Substitutions in a nanobody modelled against a Devosia rhodanese-like protein

The starting design is a 124-residue nanobody that sets all three of its binding loops (CDRs) against the target, a rhodanese-like domain-containing protein from Devosia sp. All structures and binding effects described here are computed, and none has been measured.

Target sequence: MTDLMLPLGEFVAHPDRYVLIDVRDESEFSEQHIAGAIHRPLSMLAAETLRIPDDKLPVAVCGKGGGRSAEAAARLRIAGLHGALWLERGTAGWYQARQGI

Starting design: QVQLQESGGGLVQPGGSLRLSCAASGRTSPGDTMGWFRQAPGKGREFVASILWVVGSTDYTDSVKGRFTISRDNAKNTMYLQMNNLKPEDTATYYCARAGPNSNWTLAESYVHWGQGTQVTVSS

Here is the predicted structure of the unmutated complex.
């Protein structure tokens, strides 16, 4: 499984099924991020440092989806988190869907 | 409380096709992986194909790529395996199975619920 996009609507409807991992750099995360996301810049991403509950899926998040988050999801899968996904449209998409950022 | 029921097995000639179904009853999670395994006489159980339910992402063992297609129907809670261009080495009992989130879907020991199996025999 090489390209696993989580639809934004699925995350919005059932956020409790997922653990967000924001893989952007520190300045991007500090400026704006989805509440509750774990911050792990892509350069520092290591699966063994993540505490993913057995019943949840890790979901990598970047600015607009794809890119860094798709790469992060692939790395996490190789490292043993076989269900790792990335969030459609990323952080920007989340705030646009709320229409009030 | 998940129960799995396979159907669609049978006897076919080489080059033929079959479609297996796996109906799931009971509550499943979108994070689950559903898979097909097969066991030929005198051999161990072998991974065939898997699908991550929430996004429909698939994986296949190399010997079936291009010939087998796994799919799902969310409304019917049913997984399918379309098997084309069947070969004698595809002869086996085929099992559907379910594994929870983040499991290594290629390993049979990661799967916690199993169907009873359906026989596929490819013979001229």
């Amino acid at each position: 499984m090489t390209d696993l996009m989580l639809p934004l609507g699925e995350f919005v409807a059932h956020p409790d099924r997922y653990v967000l991992i924001d893989v952007r750099d520190e300045s991007e995360f500090s400026e704006q991020h989805i509440a509750g996301a774990i911050h792990r810049p892509l350069s520092m991403l290591a699966a063994e440092t993540l505490r993913i509950p057995d019943d949840k899926l890790p979901v990598a998040v970047c600015g607009k989806g794809g890119g860094r988050s798709a790469e992060a999801a692939a790395r996490l899968r190789i490292a043993g988190l076989h269900g790792a996904l990335w969030l459609e449209r990323g952080t920007a998409g989340w705030y646009q869907a709320r229409q009030g950022i | 409380q998940v129960q799995l029921q396979e159907s669609g097995g049978g006897l076919v000639q080489p080059g033929g096709s079959l479609r297996l179904s796996c109906a799931a009853s009971g509550r499943t999670s979108p994070g689950d992986t559903m898979g097909w395994f097969r066991q030929a006489p005198g051999k161990g159980r072998e991974f065939v194909a898997s699908i991550l339910w929430v996004v429909g992402s698939t994986d296949y063992t190399d010997s079936v790529k291009g010939r087998f297609t796994i799919s799902r129907d969310n409304a019917k809670n049913t997984m399918y395996l379309q098997m084309n261009n069947l070969k004698p080495e595809d002869t086996a009992t085929y099992y559907c199975a379910r594994a929870g989130p983040n499991s290594n879907w290629t390993l049979a020991e990661s799967y916690v619920h199993w169907g009873q199996g359906t026989q596929v025999t490819v013979s001229s």

Numbering runs sequentially along each chain, without an antibody scheme. In CDR1, P30 rests on target R17, while V54 and V55 of CDR2 meet target E10 and L85, respectively. In CDR3, P101 lies against target D55 and L57, and N102 hydrogen-bonds to the backbone of target K56 and G83 while touching L81. Binder N104 and W105 both contact target H82, and W105 also reaches target R77.

Round 1 substitutes N to L at position 102, and the variant is predicted to bind far worse than the starting design. It has no reliable modelled placement. Leucine is close to asparagine in size but lacks its amide, so losing the hydrogen bonds to target K56 and G83 is the likely cause.

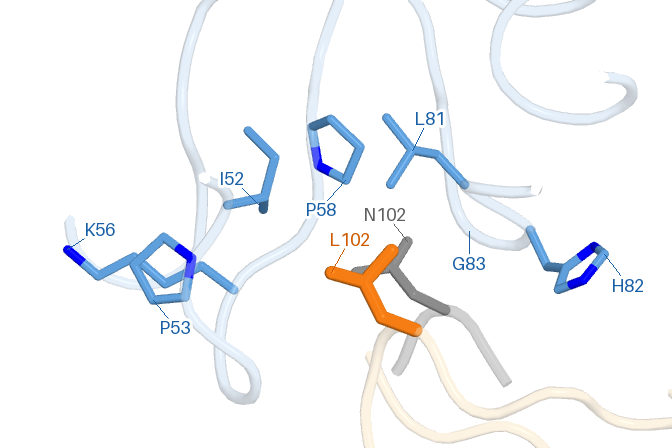
N to L at position 102, with the old side chain gray, the new one orange and target residues, including K56, L81 and G83, blue. In every panel, a dashed line is a polar contact in that particular model; only those that persist from model to model count as bonds in the text.

Round 2 combines P to I at position 30, L to I at 52 and N to H at 102, which is predicted to destabilize the complex greatly. No dependable pose emerges. Histidine may be unable to reproduce asparagine's bonds to the target backbone, though its effect is not isolated.

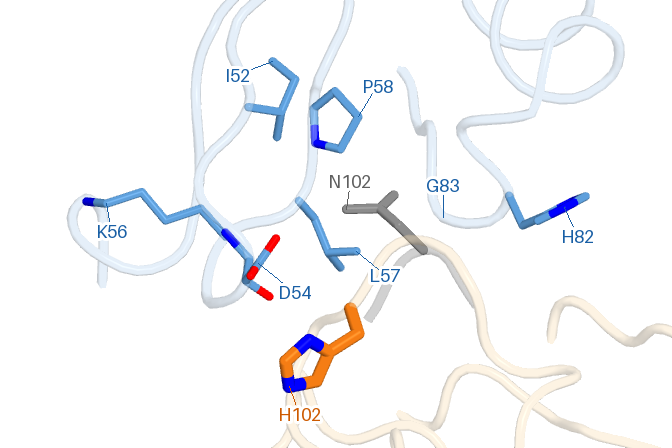
N to H at position 102, near target K56, H82 and G83.

Round 3 makes P to Q at position 30, S to N at 57, D to Y at 59 and P to L at 101, and is expected to reduce affinity sharply. The prolines that met target R17, D55 and L57 are replaced, but the new pose is too uncertain to reveal a cause.

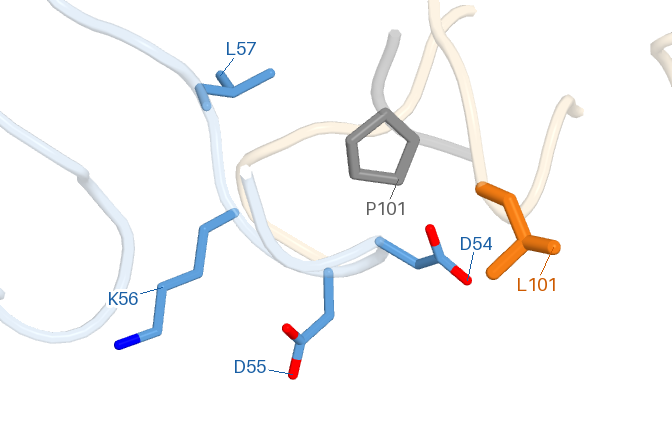
P to L at position 101, laid onto the earlier design's pose beside target D55 and L57.

Round 4 brings L to F at position 52, T to F at 58, D to V at 59 and N to W at 104, and is expected to give a much weaker binder. Binder L52 originally grazes target G83 and L85, and N104 rests on target H82. Aromatic rings might crowd these sites, although there is no trustworthy pose to check.

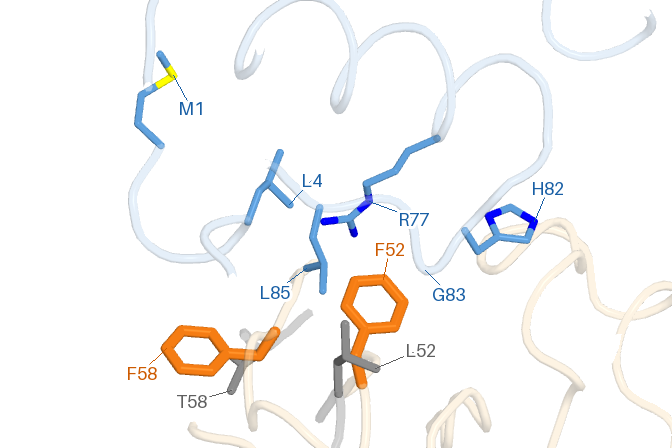
L to F at position 52 and T to F at 58, with target L4, G83 and L85.

In round 5, P to I at position 30, I to L at 51, T to W at 58 and S to R at 103 are together predicted to diminish binding. Binder I30 keeps the contact with target R17, W58 adds one with target T2, and the other two sites change little. These contacts do not explain the decline.

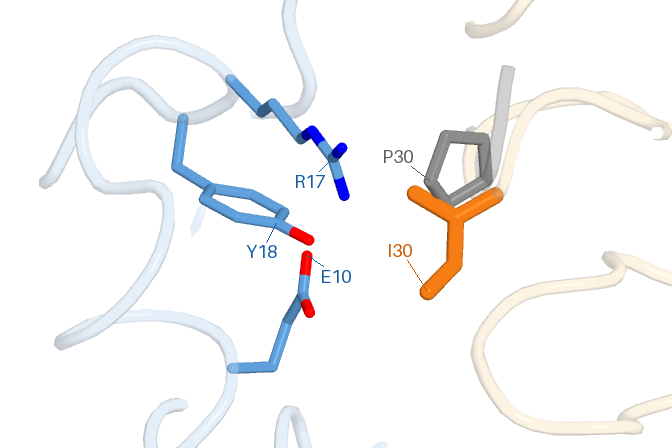
P to I at position 30, beside target E10, R17 and Y18.

Round 6 joins P to G at position 30, V to I at 55 and N to L at 102, and the design is predicted to bind far worse. It cannot be placed reliably. The leucine at 102 may suffice to explain this, as it has that effect alone in round 1.

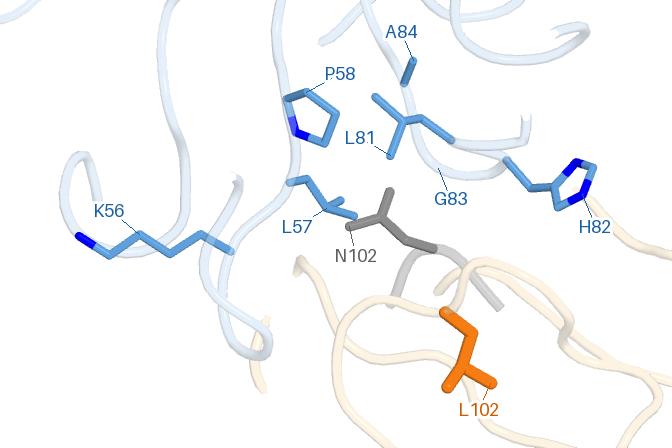
N to L at position 102, among target K56, P58 and G83.

Round 7, L to V at position 107, is expected to reduce affinity. Neither side chain steadily touches the target, yet binder N102 loses its hydrogen bond to target G83. Leucine may therefore help hold CDR3 in shape.

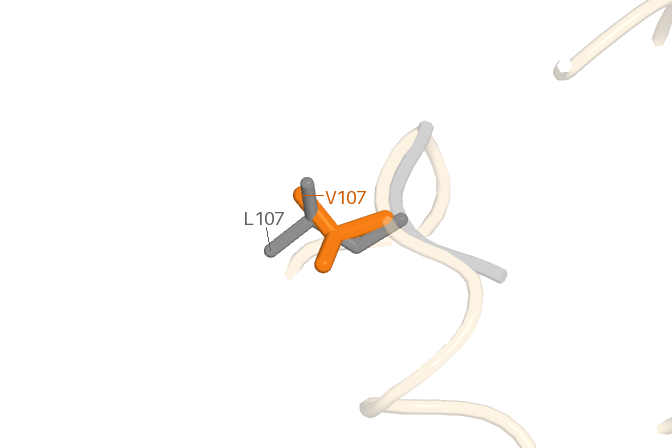
L to V at position 107, with no target residue close enough to draw.

Round 8, L to P at position 52, is predicted to destabilize the complex severely, leaving its geometry unresolved. Since the leucine only brushes target G83 and L85, proline plausibly acts by distorting the CDR2 backbone or removing internal support.

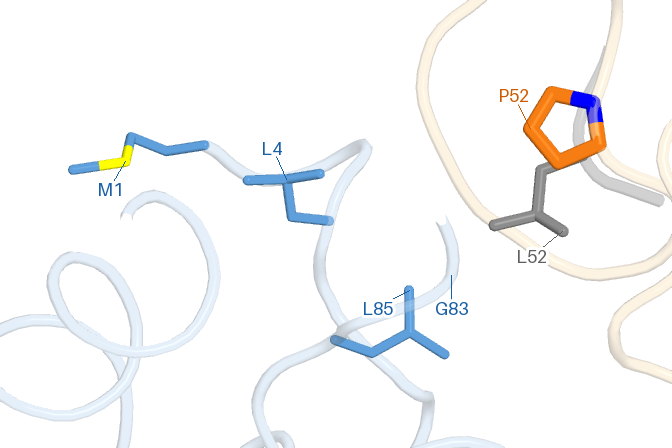
L to P at position 52, near target L4, G83 and L85.

Round 9 substitutes N to Q at position 104 and is expected to yield a weaker binder. The longer amide stays against target H82 and adds a hydrogen bond to it. The contacts thus leave the result unexplained, and an extra hydrogen bond need not mean a predicted gain.

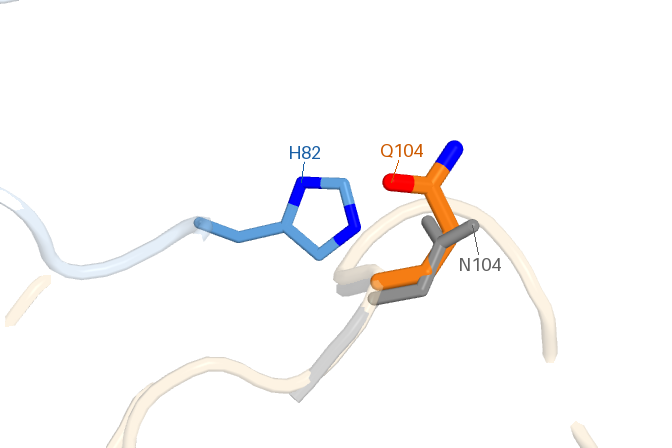
N to Q at position 104, beside target H82.

Round 10 makes S to H at position 57, P to G at 101 and S to R at 103. The set is predicted to boost binding and becomes the running best. Where S57 only skimmed target L4, H57 lies against it and hydrogen-bonds to target D3. Binder G101 trades proline's contacts with target D55 and L57 for a backbone-to-backbone hydrogen bond with target G83. Binder N102 gains a similar bond with target H82 and a contact with target P58, while R103 stays marginal. Glycine supplies the backbone NH that proline lacks, which probably helps the loops pair, but no substitution is tested alone.

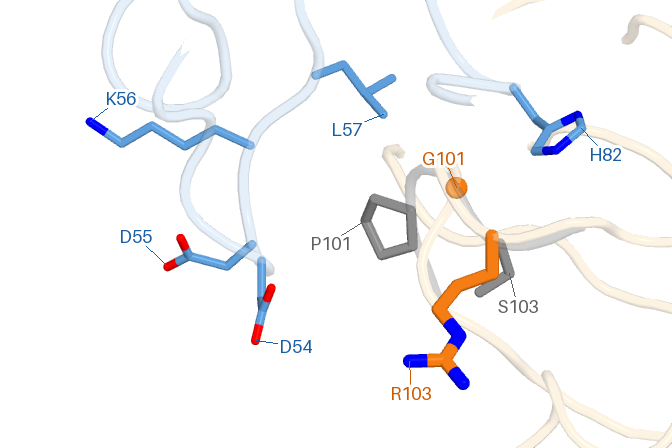
P to G at position 101 and S to R at 103, with target D55, L57 and H82.

Round 11 adds L to T at position 52, V to A at 54 and N to D at 104, and the result is predicted to bind far worse than the new running best. No credible pose is found. Smaller side chains may weaken packing near target L85 and E10, and aspartate adds a charge near target H82, but these effects cannot be separated.

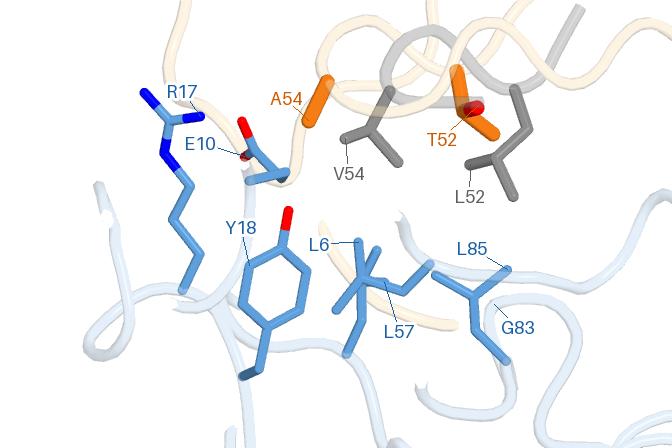
V to A at position 54 and L to T at 52, with target E10, G83 and L85.

Round 12, G to L at position 31, is expected to enhance affinity and is carried forward. Glycine scarcely reached target L57, whereas leucine nestles against target R17, Y18 and L57, apparently covering a nonpolar patch. Elsewhere, binder V55 gains target L6, binder D59 forms a salt bridge with target R77, and binder N102 loses touch with target P58.

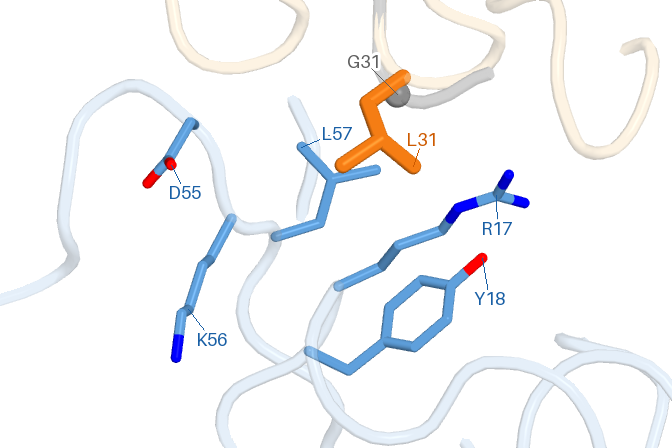
G to L at position 31, beside target R17, Y18 and L57.

In round 13, L to A at position 31, V to F at 54 and D to F at 59 are predicted to diminish binding greatly. Binder A31 touches target D55 and L57 but leaves R17 and Y18, F54 moves from target E10 to R17, and F59 exchanges the salt bridge for contact with target L4. Binder H57 now hydrogen-bonds to the backbone of target M5 instead of to D3 and R77. Any of these shifts could contribute.

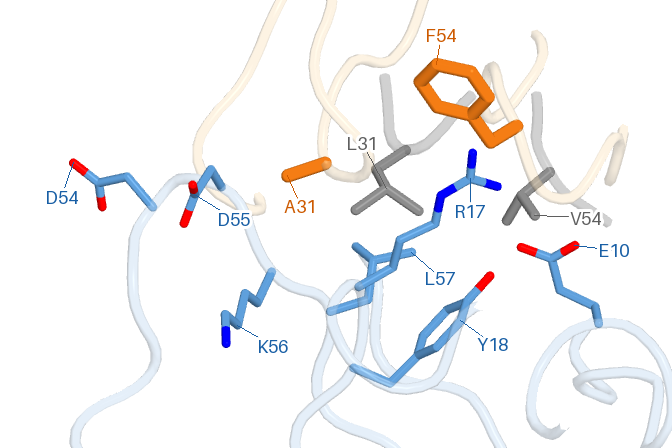
L to A at position 31 and V to F at 54, with target E10, R17, Y18 and L57.

Round 14 combines L to I at position 31, L to G at 52 and R to F at 103, and is expected to produce a far weaker binder. Its placement is uncertain. Removing the side chain at 52 may loosen CDR2, although the other substitutions could also matter.

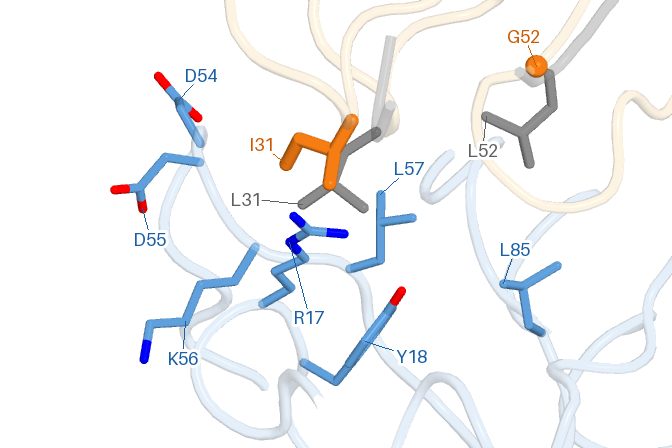
L to I at position 31 and L to G at 52, with target Y18, L57 and L85.

Round 15, A to V at position 108, is predicted to leave binding about the same, so the running best stands. Neither residue makes steady contact with the target.

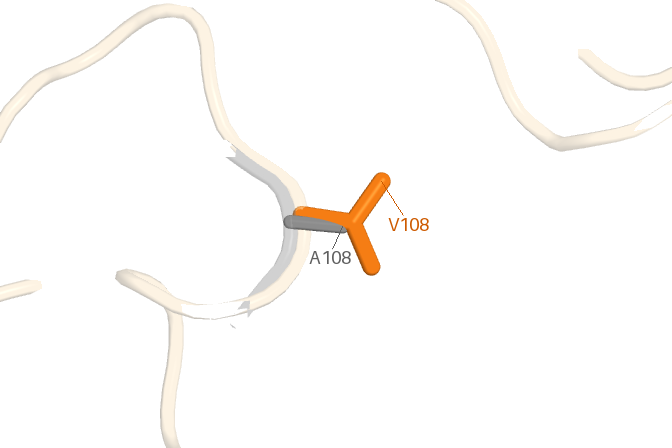
A to V at position 108, with no target residue near enough to show.

Round 16 makes L to V at position 31, G to S at 56, T to K at 106 and A to V at 108. Together they are predicted to stabilize the complex, and all are kept. Binder V31 retains target R17, Y18 and L57, while the other three have no steady target partner. Binder H57 and D59 lose their bonds to target R77, suggesting that these are dispensable. The contacts do not account for the gain.

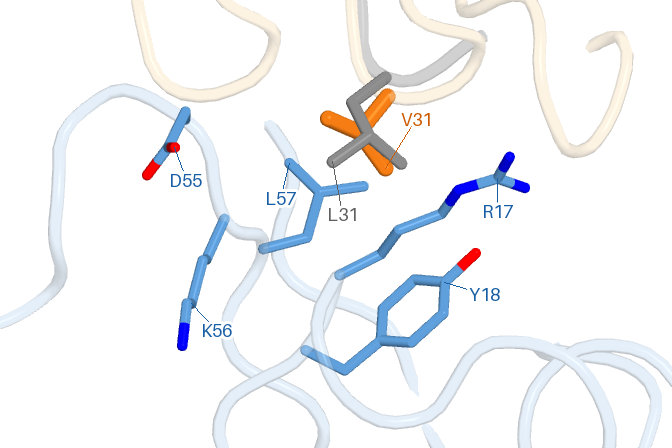
L to V at position 31, beside target R17, Y18 and L57.

Round 17 brings V to I at position 31, L to I at 52 and N to R at 102, and is expected to reduce affinity greatly. Binder I31 adds contacts with target D55 and K56, while position 52 now grazes only target G83. Binder R102 hydrogen-bonds to the backbone of target I52 and forms a salt bridge with target D54. However, the bonds from 102 to target K56, H82 and G83 disappear, as does that from binder G101 to target G83. The new contacts seem unable to replace this network.

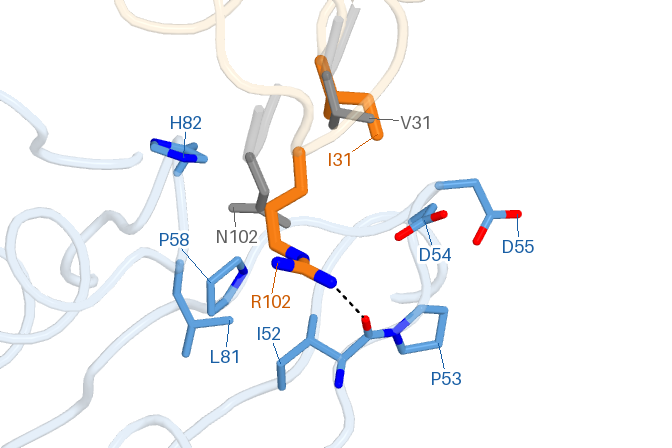
N to R at position 102 and V to I at 31, with target I52, D54 and P58.

The best design overall comes from round 16. It is predicted to bind far better than the start, and its interface is modelled with confidence.

Final design: QVQLQESGGGLVQPGGSLRLSCAASGRTSPVDTMGWFRQAPGKGREFVASILWVVSHTDYTDSVKGRFTISRDNAKNTMYLQMNNLKPEDTATYYCARAGGNRNWKLVESYVHWGQGTQVTVSS

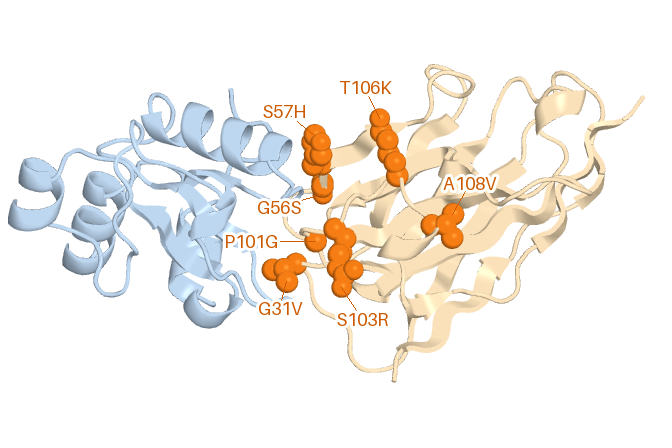
The final complex, with the target pale blue, the binder pale orange and side chains that differ from the start as orange spheres.

Against this target, the predictions favor a CDR3 that pairs with the target backbone at K56, H82 and G83. This calls for the short amide of binder N102, accompanied in the best design by G101, with N104 and W105 against target H82. They also favor a medium-sized aliphatic residue, leucine or valine, at binder position 31 to cover target R17, Y18 and L57, alongside binder P30. In CDR2, the favored design keeps V54 against target E10 and V55 against target L6 and L85, with the polar ring of H57 meeting target D3 and L4.

The predictions disfavor replacing binder N102, lengthening N104 to glutamine or shortening L107 to valine. They also argue for keeping binder L52 despite its light contacts, since every variant that replaces it is predicted to bind far worse, although only proline is tested alone.